The target is an esterase from Actinomycetota, possibly a single domain of it.

Target sequence: MTTWMPNGVGGFDDEIGLTYLDVTPDGAKAQLTIDARHLQPHGIVHGGVYCAIVESVASMSAAAWLQTKGAGSNVVGVNNNTDFLRAITAGMVTAVSTPIHRGRRQQIWLIEITDTNDKLVARGQVRLQNLPTEA

Starting minibinder: SERERLVRRLERLARAVVREQRLRRHASADLRRRFAQLRFLVFVALRLAKSVDPDDPEAIEILERSAAEYERELERLKRQ

Backbone model:
């Protein structure tokens, strides 16, 4: 039986329901449908959910860029600064990344999260450390 | 096409990595981490393969080398 999830990276991303629509060396697009798992006690989306989306999309984008340079390269996030700009309670959010800096040792990516009306809900910037290939 | 074959190869690899990861959910922290890292890299490669220009042989070749490397890593991890 091969019912395992082919579209997921596993771990926390799967637990929150984050899925990717597109991944290129120059940016990624992901979506997440809000449900009860994502709400803080008063019924709006927990800011930590946006931080997780921002972190995941930045890591995916940075890894995709590095894989155009060679196999086995990965990244680790070293700073995540995310602003929460609009309270929402339901619906689907879309995250889109753009590169700010893609250097030899570090990358910086901007992630914008919008609701179904293209209104900005959260915006984050992540700095990532490029890792050497496994030795 | 070469791109289509690459995508199918990476899809098979992704399923295999997920399957082997699940069989080892109680393994050492280090082994679990290595499977998770491989799963992530294969997923990135698969998504890139779906987005690459099918008429760009250099991009396809880079991803083919990645697929081969990840296949070797999977076999190495399976022996632990």
């Amino acid at each position: 039986m091969t019912t395992w999830m082919p579209n997921g990276v596993g771990g926390f991303d799967d637990e929150i329901g984050l899925t990717y629509l597109d991944v290129t060396p120059d940016g990624a697009k992901a979506q997440l449908t809000i449900d009860a798992r994502h709400l803080q006690p008063h019924g709006i989306v927990h800011g930590g959910v946006y931080c997780a989306i921002v972190e995941s999309v930045a890591s995916m984008s940075a890894a995709a860029w590095l894989q155009t340079k060679g196999a086995g390269s990965n990244v680790v996030g070293v700073n995540n600064n995310t602003d929460f700009l609009r309270a929402i309670t339901a619906g689907m959010v879309t995250a889109v990344s753009t590169p700010i800096h893609r250097g030899r040792r570090q990358q910086i990516w901007l992630i914008e999260i919008t609701d179904t009306n293209d209104k900005l809900v959260a915006r984050g910037q992540v700095r990532l450390q490029n890792l050497p290939t496994e030795a | 096409s070469e791109r289509e074959r690459l995508v199918r190869r990476l899809e098979r690899l992704a399923r295999a990595v997920v399957r082997e990861q699940r069989l080892r959910r109680h393994a050492s922290a280090d082994l679990r981490r290595r499977f998770a890292q491989l799963r992530f890299l294969v997923f990135v490669a698969l998504r890139l393969a779906k987005s690459v220009d099918p008429d760009d042989p250099e991009a396809i070749e880079i991803l083919e080398r990645s697929a081969a490397e990840y296949e070797r890593e999977l076999e190495r991890l399976k022996r632990q």

All structures and effects on binding here are computed, resting on a model's assessment of each predicted interface rather than on measurement.

## Design 1: positions 22 and 45

Q: What do R22Q and A45Q do to the starting binder, the first template?

A: Predicted affinity falls sharply. Binder R22 (helix 1) and A45 (helix 2) only graze target W4 and Q67, and the variant has no reliable placement. Glutamine may crowd position 45, but the template's contacts don't settle the cause.

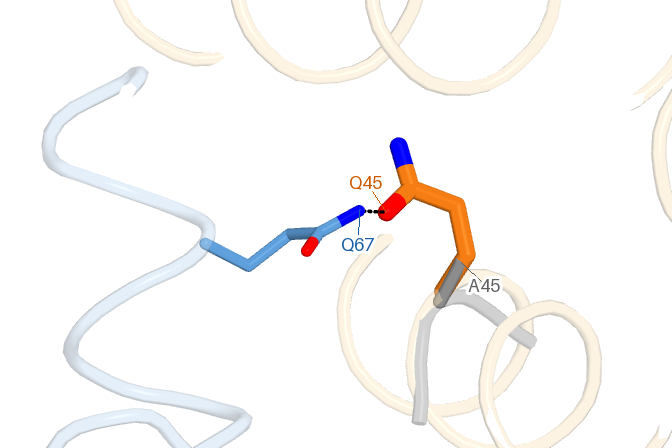
A45Q beside target Q67, with the old side chain gray, the new one orange and target residues blue. In every panel, a dashed line is a polar contact in that particular model; a bond that most other predictions lack is treated as absent in the text.

## Design 2: positions 48 and 69

Q: How do L48F and E69D fare?

A: They come out far behind in the prediction. In the template, L48 (helix 2) rests against target T24, P25 and A64, and E69 (helix 3) against A71. The model cannot dock the variant with confidence, perhaps because a rigid ring fits poorly where leucine sits.

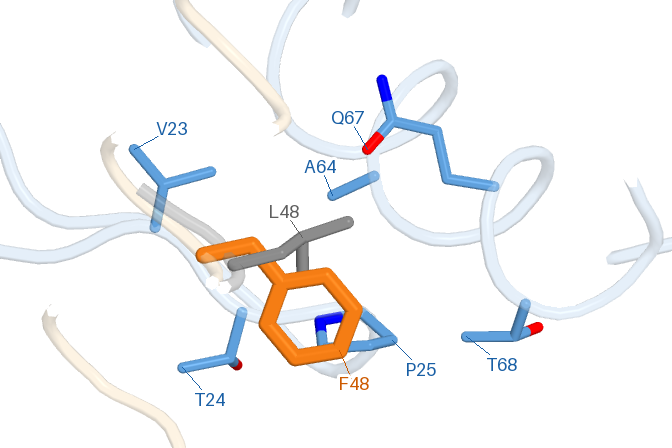
L48F amid target T24, P25 and A64.

## Design 3: positions 39 and 47

Q: What follows from R39A and R47F in helix 2?

A: The calculation disfavors them. Binder R39 hydrogen-bonds to target V9's backbone and forms a salt bridge with D14, while alanine makes no lasting contact. F47 lies against target Y20, D22 and V23 but cannot make arginine's bond to Y20's backbone. Either polar loss could matter.

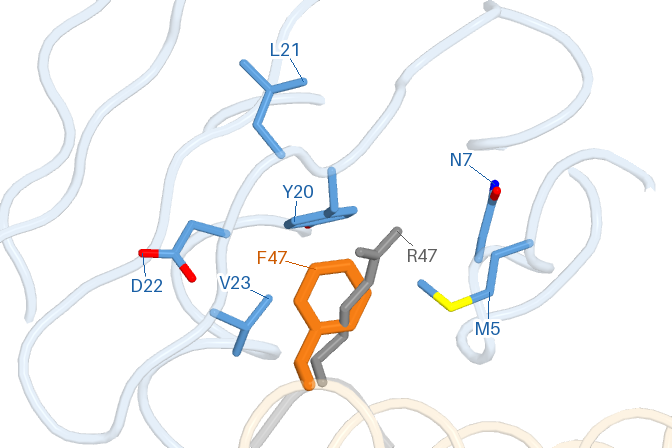
R47F near target Y20, D22 and V23.

## Design 4: positions 22 and 40

Q: What about R22E with F40L?

A: Predicted affinity drops steeply, and no dependable binding position emerges. Binder R22 is peripheral, whereas F40 (helix 2) covers target V9, S59, M60, A63 and N74. The smaller leucine may underfill this largely nonpolar patch.

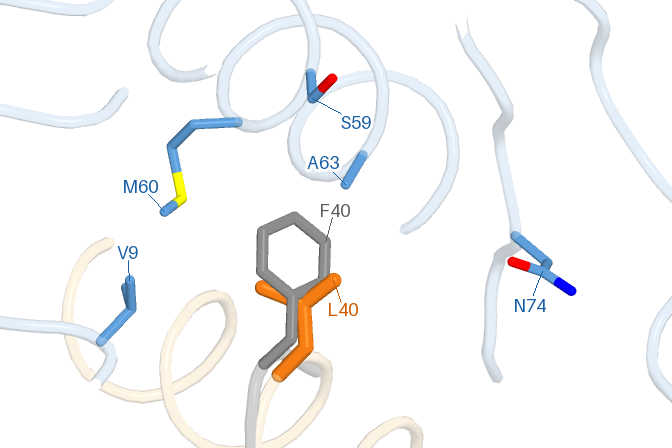
F40L among target V9, S59, M60, A63 and N74.

## Design 5: positions 47 and 66

Q: How does the binder respond to R47H and S66R?

A: It comes out ahead in the prediction and becomes the template. H47 gives up the bond to target Y20's backbone and nestles against P6, Y20 and V23. On helix 3, S66 merely touches target A71, but arginine hydrogen-bonds to S73 and the backbones of L66, Q67 and G72. Binder A45 and Y70 also gain bonds to target Q67 and S73, respectively. Arginine's reach and hydrogen-bond donors plausibly help, though neither replacement is tested alone.

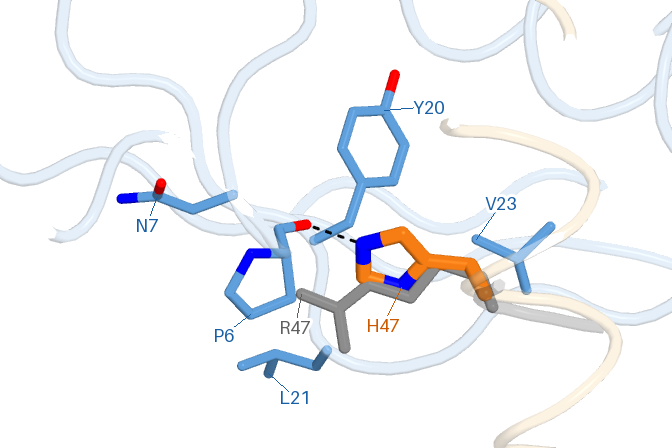
R47H beside target P6, Y20 and V23.

## Design 6: positions 34 and 69

Q: What is the effect of R34L and E69D?

A: Predicted affinity falls. Uncharged leucine forfeits the salt bridge from binder R34 (helix 2) to target E134, and the shorter D69 loses glutamate's faint contact with target S73 and T133. Binder R39's bridge to target D14 also disappears, so lost charge pairing is a likely cause.

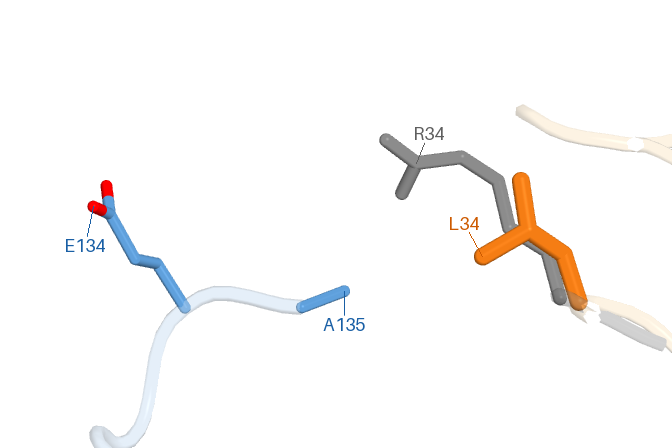
R34L near target E134 and A135.

## Design 7: positions 14 and 46

Q: Where do A14E and L46E leave the binder?

A: Far behind the template in the prediction, with no trustworthy placement. Binder A14 (helix 1) sits against target W4, and L46 (helix 2) brushes M5. Negative charges may suit these nonpolar neighbors poorly, or disturb the binder's own fold.

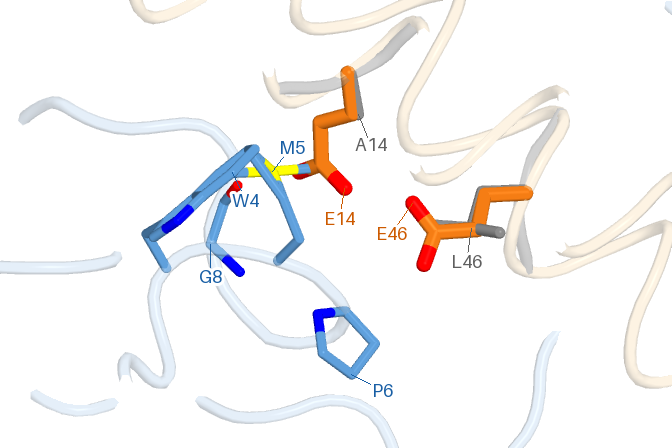
A14E and L46E, laid onto the template's pose, near target W4, M5 and P6.

## Design 8: positions 14 and 22

Q: What happens with A14Q and R22E in helix 1?

A: The calculation favors the pair, making this the template. Binder Q14 contacts target N7 instead of W4, and E22 meets W4 where arginine had no stable contact. Binder V18 gains target P6, and R39 bonds to G8's backbone, suggesting a better fit along this loop. Since R22E is tolerated here, F40L is the likelier cause in design 4, although the templates differ.

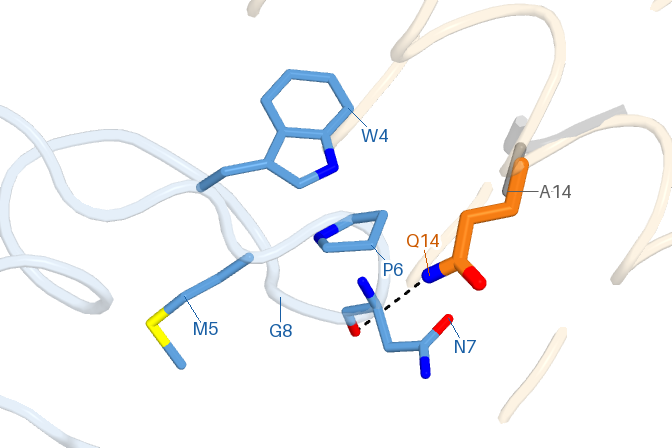
A14Q beside target W4, P6 and N7.

## Design 9: positions 44 and 66

Q: How are V44I and R66Y judged?

A: The calculation strongly disfavors them. I44 (helix 2) keeps valine's contacts with target M60, A63, A64 and Q67. Y66 retains the bond to target G72's backbone but loses arginine's bonds to L66, Q67 and A71, and binder F40 slips off target V9 and S59. Lost hydrogen bonds, extra bulk at 44, or both may be responsible.

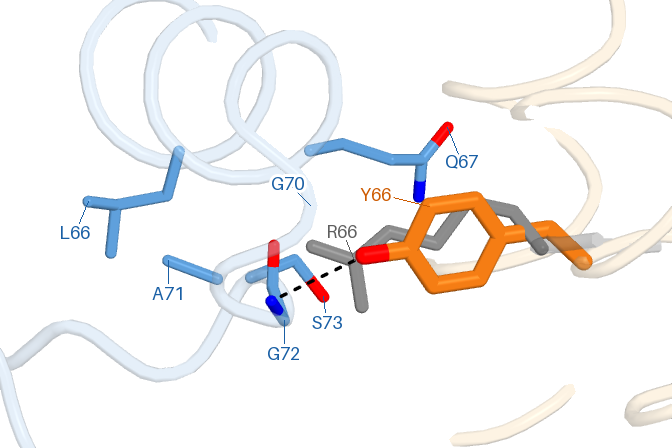
R66Y near target L66, Q67, G70 and G72.

## Design 10: positions 14 and 39

Q: What comes of Q14T and R39F?

A: Predicted affinity falls a long way. Binder T14 touches target M5 and P6 instead of N7. F39 lies against target P6 and V9, but has neither arginine's charge for D14 nor its donors for the G8 and V9 backbones. As in design 3, nonpolar chemistry at 39 seems a poor substitute.

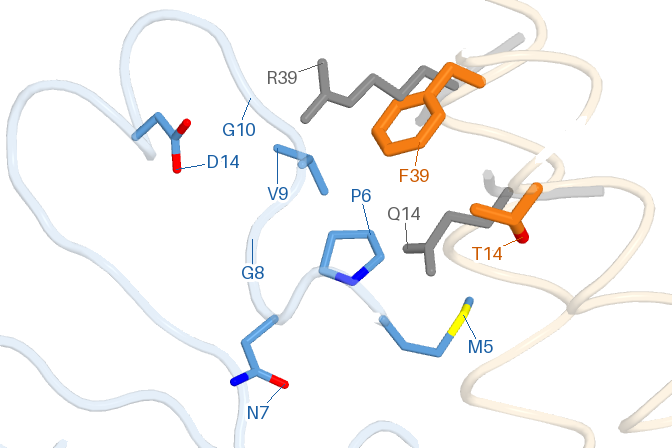
R39F and Q14T along target P6, N7, V9 and D14.

## Design 11: positions 41 and 76

Q: What do L41N and R76E bring?

A: Predicted affinity rises, and this becomes the template. In helix 2, L41 leans on polar target S73 and N74; asparagine instead hydrogen-bonds to N74 and keeps the backbone bond to Q67. Binder Q37 also bonds to N74, though V18 and E22 leave target W4. Position 76 (helix 3) has no lasting contact either way, so the new polar pairing is the likelier, unproven, explanation.

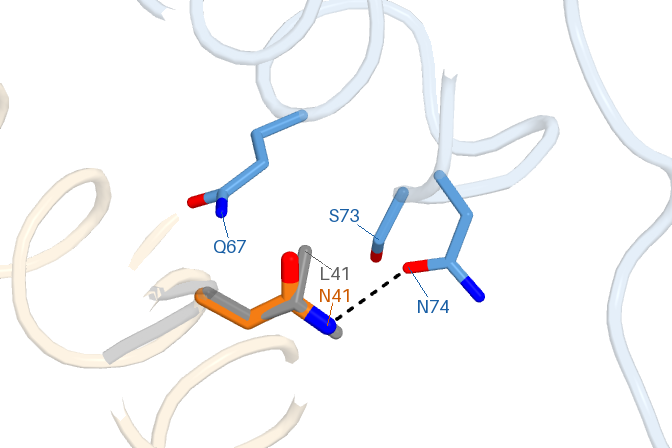
L41N beside target Q67, S73 and N74.

## Design 12: positions 41 and 62

Q: How do N41D and I62M compare?

A: They come out behind in the prediction. Binder D41 bonds to target S73 instead of N74, and binder Q37 loses N74 too. M62 (helix 3) touches target T68 just as isoleucine does. Aspartate lacks asparagine's side-chain donor, which may unravel the pairing around N74.

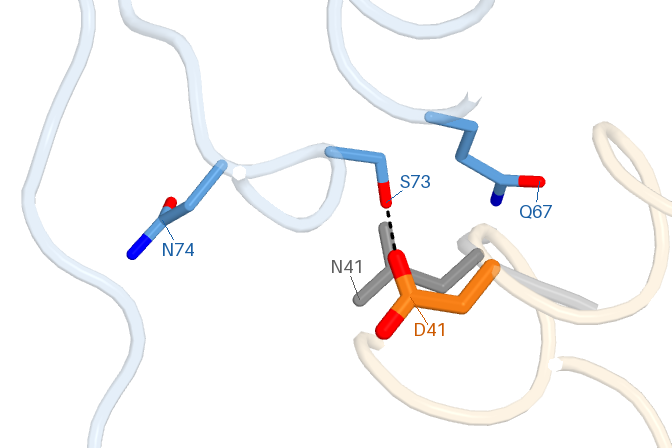
N41D near target Q67, S73 and N74.

## Design 13: positions 14 and 45

Q: What results from Q14N and A45R?

A: Predicted affinity plunges, and the binder's placement becomes uncertain. In the template, Q14 bonds to target N7's backbone, which a shorter amide might miss. Binder A45's backbone bonds to target Q67, an approach that arginine might obstruct, as glutamine may in design 1.

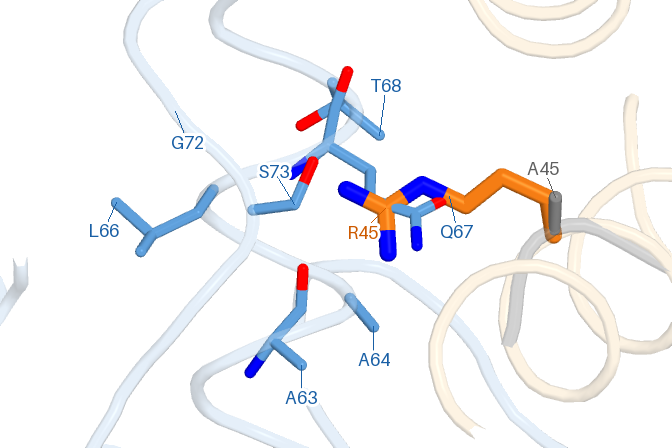
A45R, laid onto the template's pose, near target A64, Q67 and T68.

## Design 14: positions 43 and 48

Q: What do F43A and L48F do in helix 2?

A: They are heavily disfavored by the calculation, and the binder shifts. Binder F43 covers target G8, V9, Y20 and M60, all lost with alanine. F48 keeps target P25 and T68 but loses leucine's contacts with V23, T24, A64 and Q67. Too little bulk at one site and too much at the other could both disrupt packing.

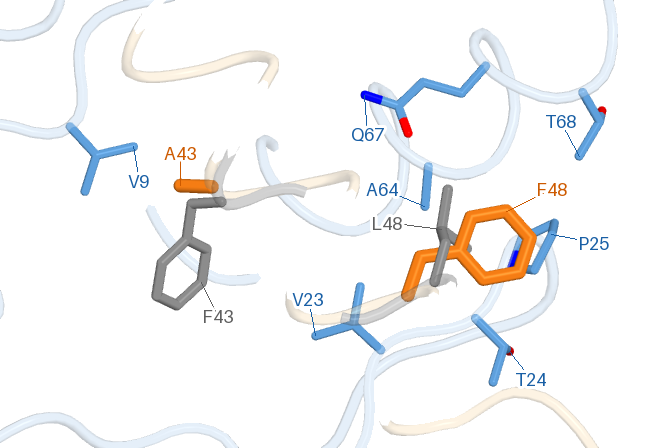
L48F and F43A with target V9, V23, P25, A64 and T68.

## Design 15: positions 39 and 43

Q: How does R39Y with F43K turn out?

A: It comes out behind in the prediction. Y39 still touches target V9, but the D14 salt bridge and the backbone bonds to M5, G8 and V9 vanish. K43 forms a bridge to target D13 and keeps M60, yet leaves G8, V9 and Y20. The new charge pair apparently cannot repay these losses.

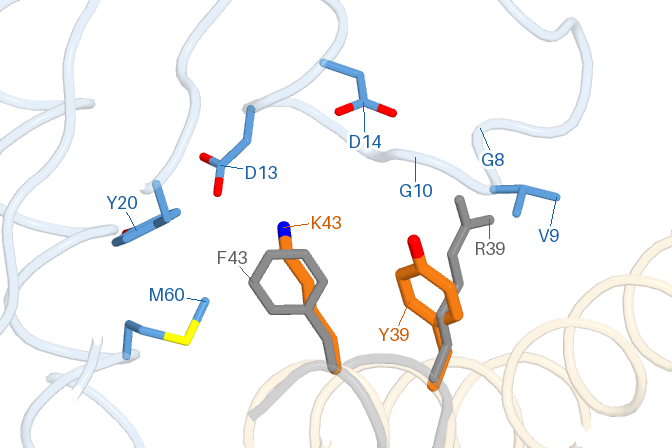
R39Y and F43K near target V9, D13, D14 and M60.

## Design 16: positions 18 and 44

Q: What is the outcome of V18A and V44T?

A: Predicted affinity falls. Binder A18 (helix 1) still meets target P6, and T44 keeps all of valine's neighbors, though R39 loses its bond to target V9's backbone. The contacts explain little, but burying threonine's hydroxyl against target M60, A63 and A64 may be costly.

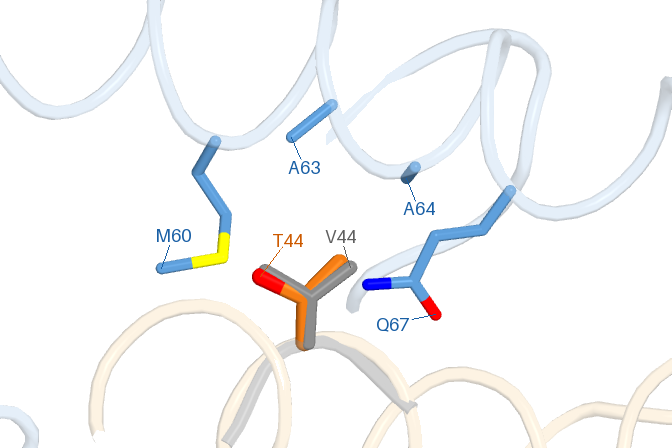
V44T among target M60, A63, A64 and Q67.

## What the target wants

Design 11 is the best overall, far ahead of the start in the prediction and with a confidently modelled interface. It carries A14Q, R22E, L41N, R47H, S66R and R76E.

Final sequence: SERERLVRRLERLQRAVVREQELRRHASADLRRRFAQLRFNVFVALHLAKSVDPDDPEAIEILERRAAEYERELEELKRQ

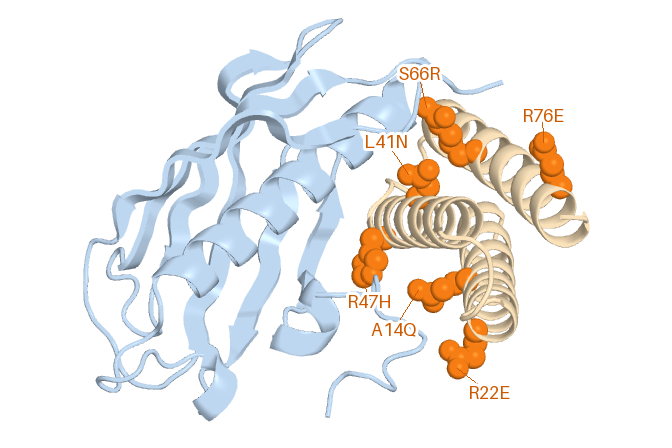
The final complex, with the target pale blue, the binder pale orange and side chains differing from the start as orange spheres.

Because replacements come in pairs, individual preferences are inferred. The predictions favor a nonpolar core on binder helix 2: phenylalanines at 40 and 43 over target V9 and M60, valine at 44 against A63 and A64, and leucine at 48 by P25. A small alanine suits 45, and histidine is accommodated at 47.

Around that core, they favor hydrogen-bond donors: binder R39 for target D14 and the backbone around G8, R66 for the backbone at L66, Q67 and G72, N41 with Q37 for N74, and Q14 for N7.

They disfavor designs that resize the core side chains or make them polar, enlarge position 45, put a negative charge at 41, or trade the arginines at 34, 39 or 66 for uncharged residues.